A tyrosine sits on a strand of the ribonuclease P protein component from Candidatus Hakubella thermalkaliphila, in a site that mixes aromatic rings and valines with many positive charges. This protein is the target for a helical minibinder of 69 residues.

Target: MPERMVGALKRGREFRRVYREGKSVSDRLLVLYYLKGSAQGISRVGITVGHRVGPAVHRNRVKRLIKESIRSKEGIAKRGYELVVVAKNDSCHRNFREIDQSMDSLLQKARIIPG

Starting binder: MTEKEKAEAREDFAYYFALEKEKLLKEGKLSDDYNKKLSESDYDAALDAVLKGGDAKKIVKRLLKKLEV

Folding the sequences together gives this model.
Amino acid sequence: MPERMVGALKRGREFRRVYREGKSVSDRLLVLYYLKGSAQGISRVGITVGHRVGPAVHRNRVKRLIKESIRSKEGIAKRGYELVVVAKNDSCHRNFREIDQSMDSLLQKARIIPG
Amino acid sequence: MTEKEKAEAREDFAYYFALEKEKLLKEGKLSDDYNKKLSESDYDAALDAVLKGGDAKKIVKRLLKKLEV
């Protein structure tokens, strides 16, 4: 792997744990749920794009941009976080820079990356 | 309900849960430790109602109202 990658949340119960037990911050484009895991290990990320965001083509694009933004964050992978990113309606037509700036801002609010 | 329909319902539940929770936090109606007060059984019952066709926004609002300060 070219860099230390975050893992993926794959099971419904893993998403549920983060939604129920995690804290959240949001802005106009995204909601970030976050839960610091008990083990110091590889962070895991789930991405949810609600159907109200738009047609499948747009939802898949938004999901891809979020994945790319998360993969670019050096300080996340080793900190044992469990994260879920929820895309809001306004994310539908945003470019990568806008999504990436939102992700940075939310990660800073959550104190996951430095401000 | 198919697995795809269940997945979409779970996404709707998560979407409205996030939005309503953040609204209430900004309004000062939820404490920062709301997650300690949200029982797993209440959360699962609300999700189950959405999986059975219930309105995700209304169900989430009812769930979170139980936690209002």
């Amino acid at each position: 792997m070219p860099e230390r990658m975050v893992g993926a949340l794959k099971r419904g119960r893993e998403f549920r744990r983060v939604y129920r037990e995690g804290k959240s911050v949001s802005d106009r484009l995204l909601v970030l749920y976050y839960l610091k895991g008990s083990a110091q290990g590889i962070s895991r990320v789930g991405i949810t794009v609600g159907h109200r965001v738009g047609p499948a083509v747009h939802r898949n694009r938004v999901k891809r941009l979020i994945k790319e933004s998360i993969r670019s964050k050096e300080g996340i992978a080793k900190r044992g976080y469990e994260l879920v990113v929820v895309a809001k309606n306004d994310s539908c037509h945003r470019n990568f820079r806008e999504i990436d700036q939102s992700m940075d801002s939310l990660l800073q609010k959550a104190r996951i990356i430095p401000g | 309900m198919t697995e795809k329909e269940k997945a979409e319902a779970r996404e709707d539940f998560a979407y409205y849960f996030a939005l309503e929770k953040e609204k209430l936090l900004k309004e000062g109606k939820l404490s920062d430790d709301y997650n300690k007060k949200l029982s797993e059984s209440d959360y699962d019952a609300a999700l189950d109602a959405v999986l059975k066709g219930g309105d995700a926004k209304k169900i989430v609002k009812r769930l979170l109202k139980k936690l209002e300060v």

Every structure and binding effect here comes from computational prediction, with nothing measured at the bench.

## Design 1: E11→D

Problem: E11, on the binder's first helix, only grazes target T48 and V49. Does the binder bind better with E11→D?

Solution: No, predicted binding is about the same. The shorter acid grazes the same residues, and the starting binder remains the best design so far.

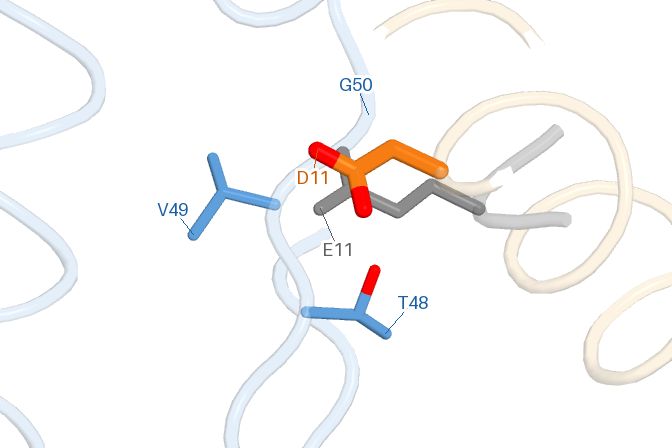
E11→D near target T48, V49 and G50, with the old side chain gray, the new one orange and target residues blue. These views use one predicted model apiece and draw its polar contacts as dashes; some don't hold up in repeat predictions, and the text doesn't count them.

## Design 2: K21→H

Problem: Binder K21 rests against target Y33, the strand tyrosine. Assume K21→H is introduced. Is binding predicted to drop?

Solution: No, it's predicted to rise sharply, and the edit is kept. H21 both packs against Y33 and hydrogen bonds to it, a pairing that a compact polar ring probably suits. Nearby, binder E22 trades a hydrogen bond to target S24 for a salt bridge with target K88.

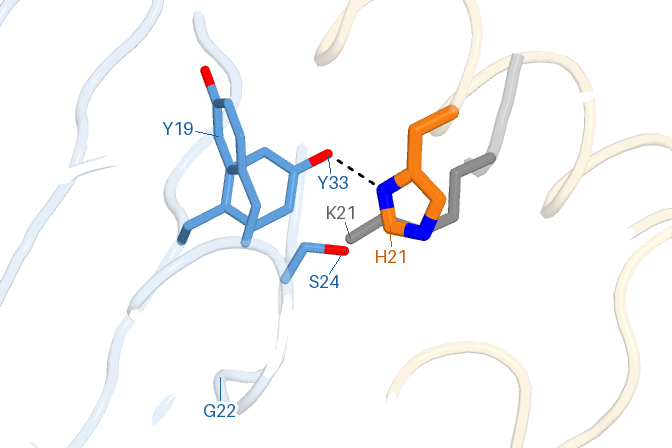
K21→H near target Y19, S24 and Y33.

## Design 3: Y43→D

Problem: Y43, on the binder's second helix, lies against target R16 and Y19. Would you expect Y43→D to help engagement?

Solution: No, it is predicted to hinder it badly. D43 forms a salt bridge with R16 but leaves Y19, and the binder's loop loses contacts with target R20 and G22. A charge pair apparently cannot replace the ring's packing, so Y43 stays.

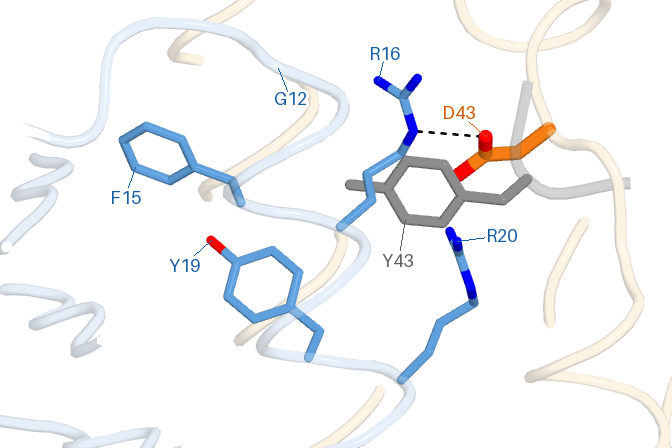
Y43→D near target R16, Y19 and R20.

## Design 4: D12→F

Problem: Binder D12 touches target H51 and hydrogen bonds to its backbone. Does D12→F impair binding?

Solution: Yes, modelled binding is impaired, and the edit is dropped. Phenylalanine still touches H51 but cannot make that bond, and binder Y15 loses its own bond to target N89. These polar losses likely explain the decline.

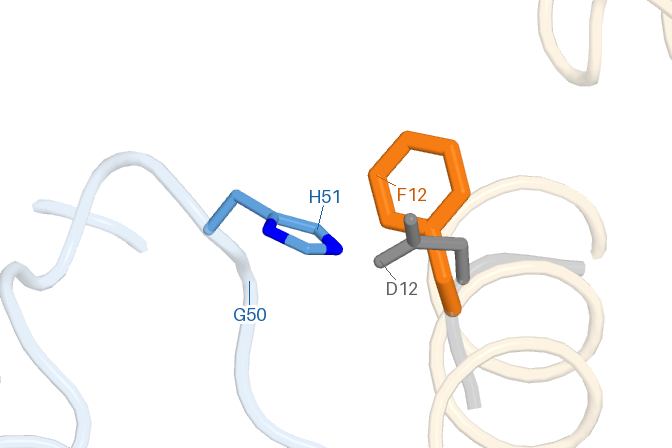
D12→F near target G50 and H51.

## Design 5: R10→E

Problem: Binder R10 has no lasting contact with the target. How does R10→E alter recognition?

Solution: Predicted recognition improves, and the edit carries forward. Binder E10 and E11 both settle against target R11. Removing an arginine from beside another arginine may matter more than adding an acid, since E10 forms no salt bridge.

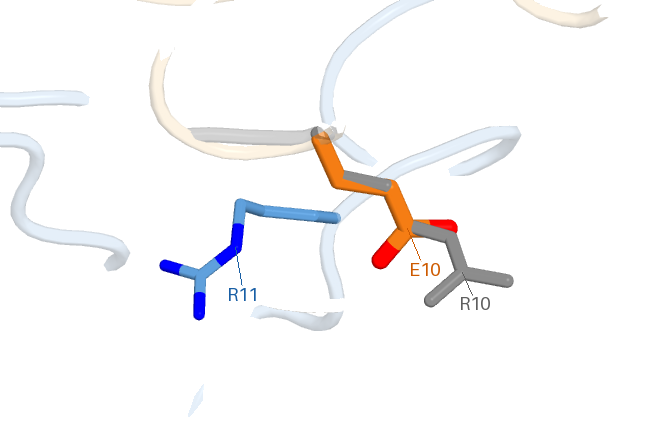
R10→E near target R11.

## Design 6: Y15→H + A18→L + L19→E

Problem: Binder Y15 contacts target G50, V86 and N89, binder A18 sits against target Y33 and V86, and binder L19 brushes target K88. Is binding better with Y15→H + A18→L + L19→E?

Solution: No, it is predicted to be far worse, and the set is discarded. The binder cannot be placed reliably, so there are no new contacts to interpret, and no single edit can be blamed.

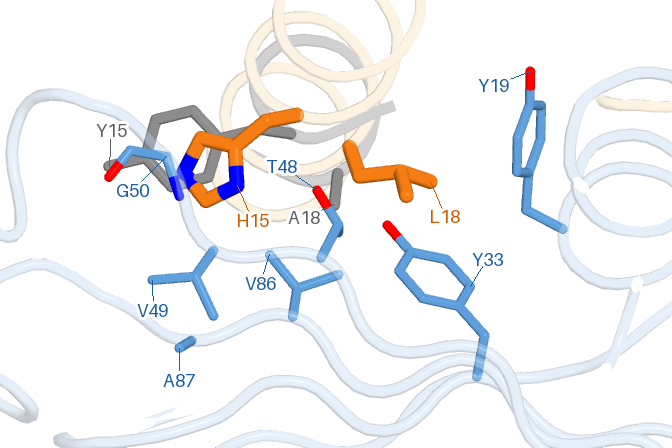
Y15→H and A18→L near target Y33, G50 and V86.

## Design 7: L67→A

Problem: L67, on the binder's third helix, makes no regular contact with the target. With L67→A, is binding predicted to drop?

Solution: Yes, it's predicted to drop steeply, so L67 stays. Alanine is also off the interface, yet binder E11 loses target V49 and binder Y15 loses target V86. Direct contact cannot explain this, but the leucine may support the fold that positions the first helix.

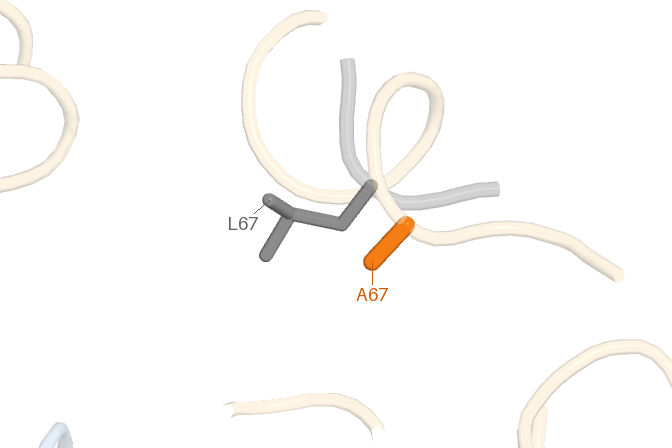
L67→A, with no target residue close enough to draw.

## Design 8: F17→W

Problem: Binder F17 leans on target Y19. Would you expect F17→W to help engagement?

Solution: No, the prediction is that it hinders, and F17 remains. Tryptophan keeps Y19 and adds a hydrogen bond to target Y33, but binder Y15 comes off target V86. The larger ring may shift the helix.

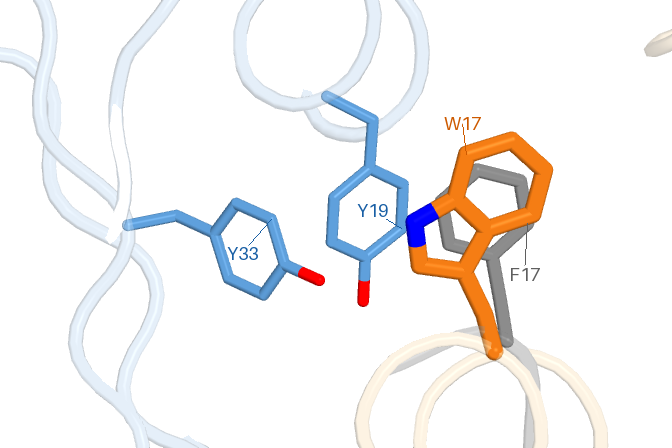
F17→W near target Y19 and Y33.

## Design 9: E11→D + Y34→W + K57→E

Problem: Binder E11 now contacts target R11, T48, V49 and K63. Binder Y34 skims target Y19, while binder K57 has no consistent partner. Does E11→D + Y34→W + K57→E impair binding?

Solution: No, it improves predicted binding, and all three edits are kept. D11 gives up V49 but forms salt bridges with both R11 and K63. W34 still skims Y19, and E57 just reaches target R52. Better charge matching is plausible, but the credit cannot be divided, and E11→D alone is neutral in the starting binder.

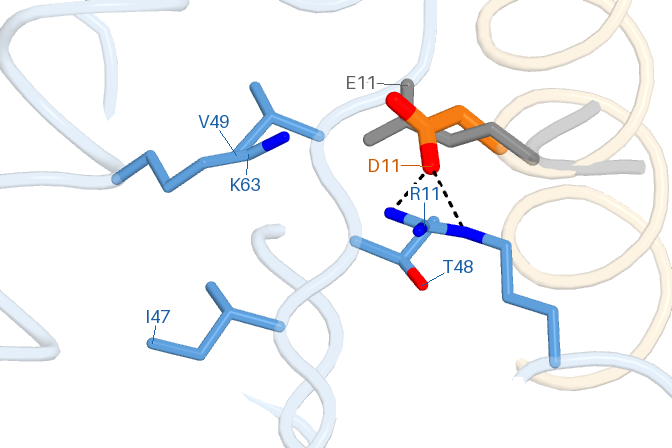
E11→D near target R11, T48 and K63.

## Design 10: L19→M

Problem: Binder L19 now presses against target K88. How does L19→M alter recognition?

Solution: Recognition is predicted to improve, making this the best design so far. M19 has the same partner, so the contacts don't explain the gain. Its flexible, unbranched chain may simply fit better along the lysine.

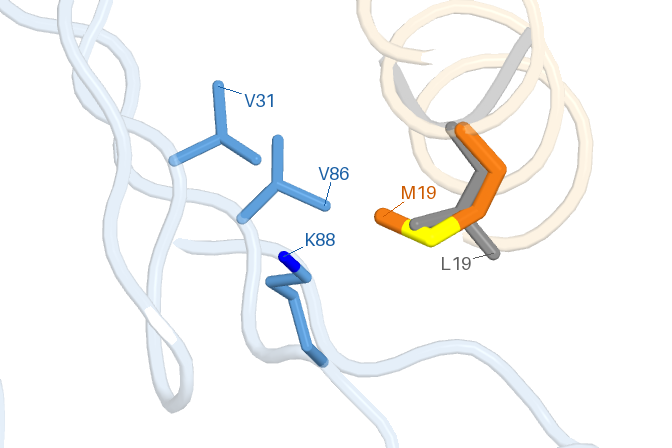
L19→M near target V31, V86 and K88.

## Design 11: E10→K

Problem: Binder E10 lies against target R11. Does the binder bind better with E10→K?

Solution: No, computed binding is about the same, and E10 stays. The new lysine only brushes target K10. Tolerance of a charge reversal suggests that the earlier gain here comes from removing arginine specifically.

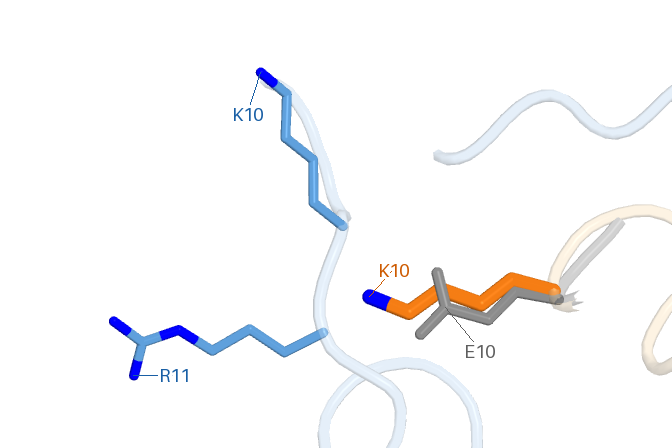
Binder E10→K near target K10 and R11.

## Design 12: Y43→W

Problem: Binder Y43 still spans target R16 and Y19. Assume Y43→W is introduced. Is binding predicted to drop?

Solution: Yes, it's predicted to drop, and the edit is set aside. Tryptophan keeps both partners, but binder D44 loses its packing against R16 and binder N35 loses a hydrogen bond to target G22. The extra bulk probably disturbs a fit that suits tyrosine.

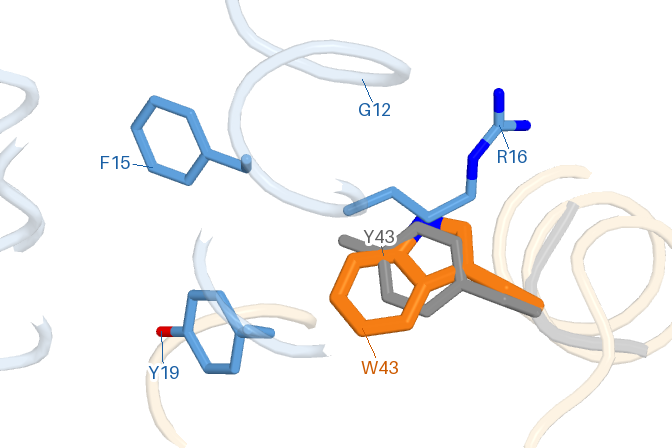
Y43→W near target F15, R16 and Y19.

## Design 13: Y15→K

Problem: Binder Y15 nestles against target G50, R52 and V53 and hydrogen bonds to target N89. Would you expect Y15→K to help engagement?

Solution: No, it is expected to hinder it severely, so Y15 stays. Lysine scarcely reaches target T48 and H51, and binder D11 and M19 lose target K63 and K88, respectively. A thin, positive chain seems a poor substitute for a ring on this basic surface.

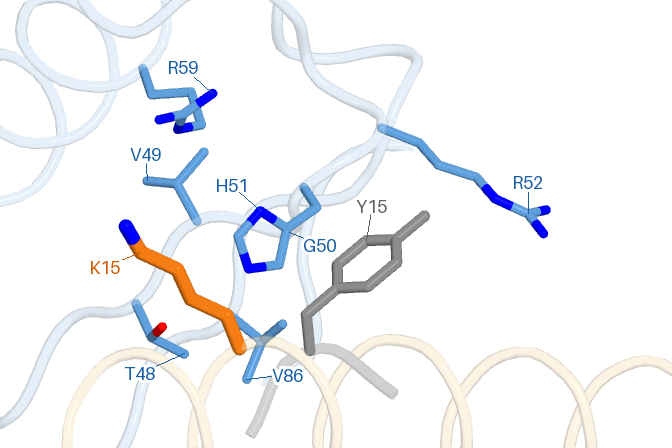
Y15→K near target T48, G50, H51 and R52.

## Design 14: E22→G

Problem: Binder E22 hydrogen bonds to target S26 and pairs with the charge of target K88. Does E22→G impair binding?

Solution: No, predicted binding is left intact, though without a gain E22 is retained. Glycine loses both interactions, which suggests they add little overall, perhaps because water competes for them.

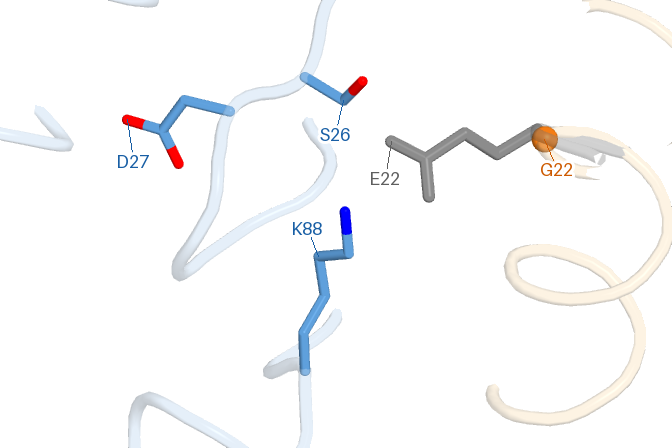
E22→G near target S26, D27 and K88.

## Design 15: A18→S + K36→L + L47→F

Problem: Binder A18 tucks against target V31, Y33 and V86, while binder K36 and L47 graze target R20 and G12, respectively. How does A18→S + K36→L + L47→F alter recognition?

Solution: Modelled recognition worsens greatly, and none of the edits is kept. S18 retains alanine's partners, L36 leaves the target, and F47 meets target R16. A hydroxyl among nonpolar groups could be costly, but the other edits may contribute.

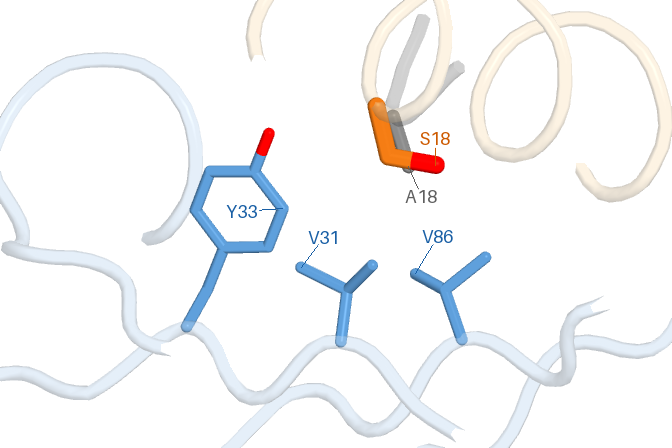
A18→S near target V31, Y33 and V86.

## Design 16: A18→L

Problem: Binder A18 faces that same patch of target V31, Y33 and V86. Is binding better with A18→L alone?

Solution: No, it is predicted to be much worse, and alanine stays. Leucine leaves V31 and reaches target F15 and Y19, while binder D11 loses its salt bridge to target K63 and binder D12 its bond to the backbone of target H51. The larger side chain likely wedges the helix out of position.

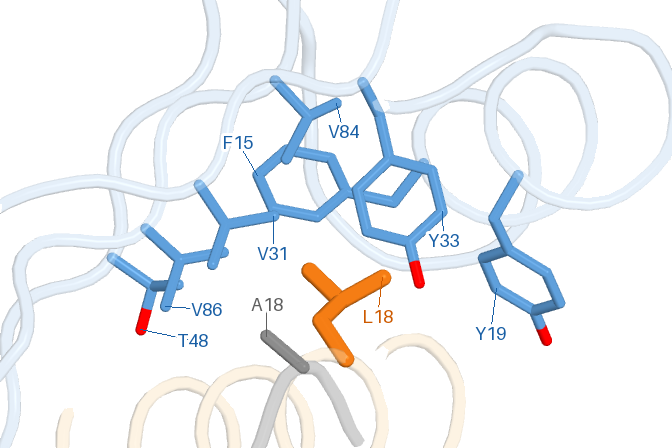
A18→L near target F15, Y19, Y33 and V86.

## Design 17: E10→F

Problem: Binder E10 touches only target R11. Suppose E10→F is introduced. Is binding predicted to drop?

Solution: No, it's predicted to stay level, and E10 remains. Phenylalanine keeps R11 and adds target F15 and T48, but binder A14 loses its contact with F15. The changes may cancel out.

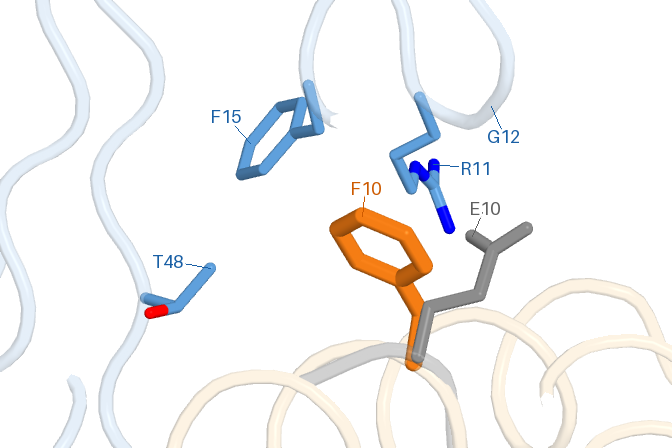
E10→F near target R11, F15 and T48.

## What this target wants

The overall best is design 10, which carries R10→E + E11→D + L19→M + K21→H + Y34→W + K57→E. It is predicted to bind far better than the start, with a confidently modelled interface.

Final binder: MTEKEKAEAEDDFAYYFAMEHEKLLKEGKLSDDWNKKLSESDYDAALDAVLKGGDAEKIVKRLLKKLEV

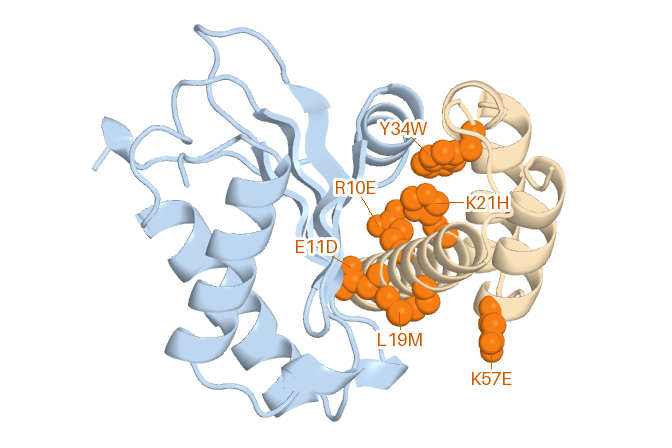
The final complex, with the target pale blue, the binder pale orange and side chains that differ from the start as orange spheres.

The predictions favor a closely seated first helix on the binder. It carries histidine at 21 against target Y33, a small alanine at 18, tyrosine at 15, phenylalanine at 17 and methionine at 19 beside target K88. An acid at binder position 11 meets target R11 and K63, and aspartate at 12 hydrogen bonds to target H51. On the second helix, tyrosine at 43 covers target R16 and Y19.

Binder position 22 tolerates glycine, and position 10 accepts glutamate, lysine or phenylalanine, though arginine fares worse. The predictions argue against enlarging binder residues 17, 18 or 43, swapping the tyrosines at 15 or 43 for charged residues, removing the hydrogen bonding at 12, or trimming L67, even though it lies outside the interface.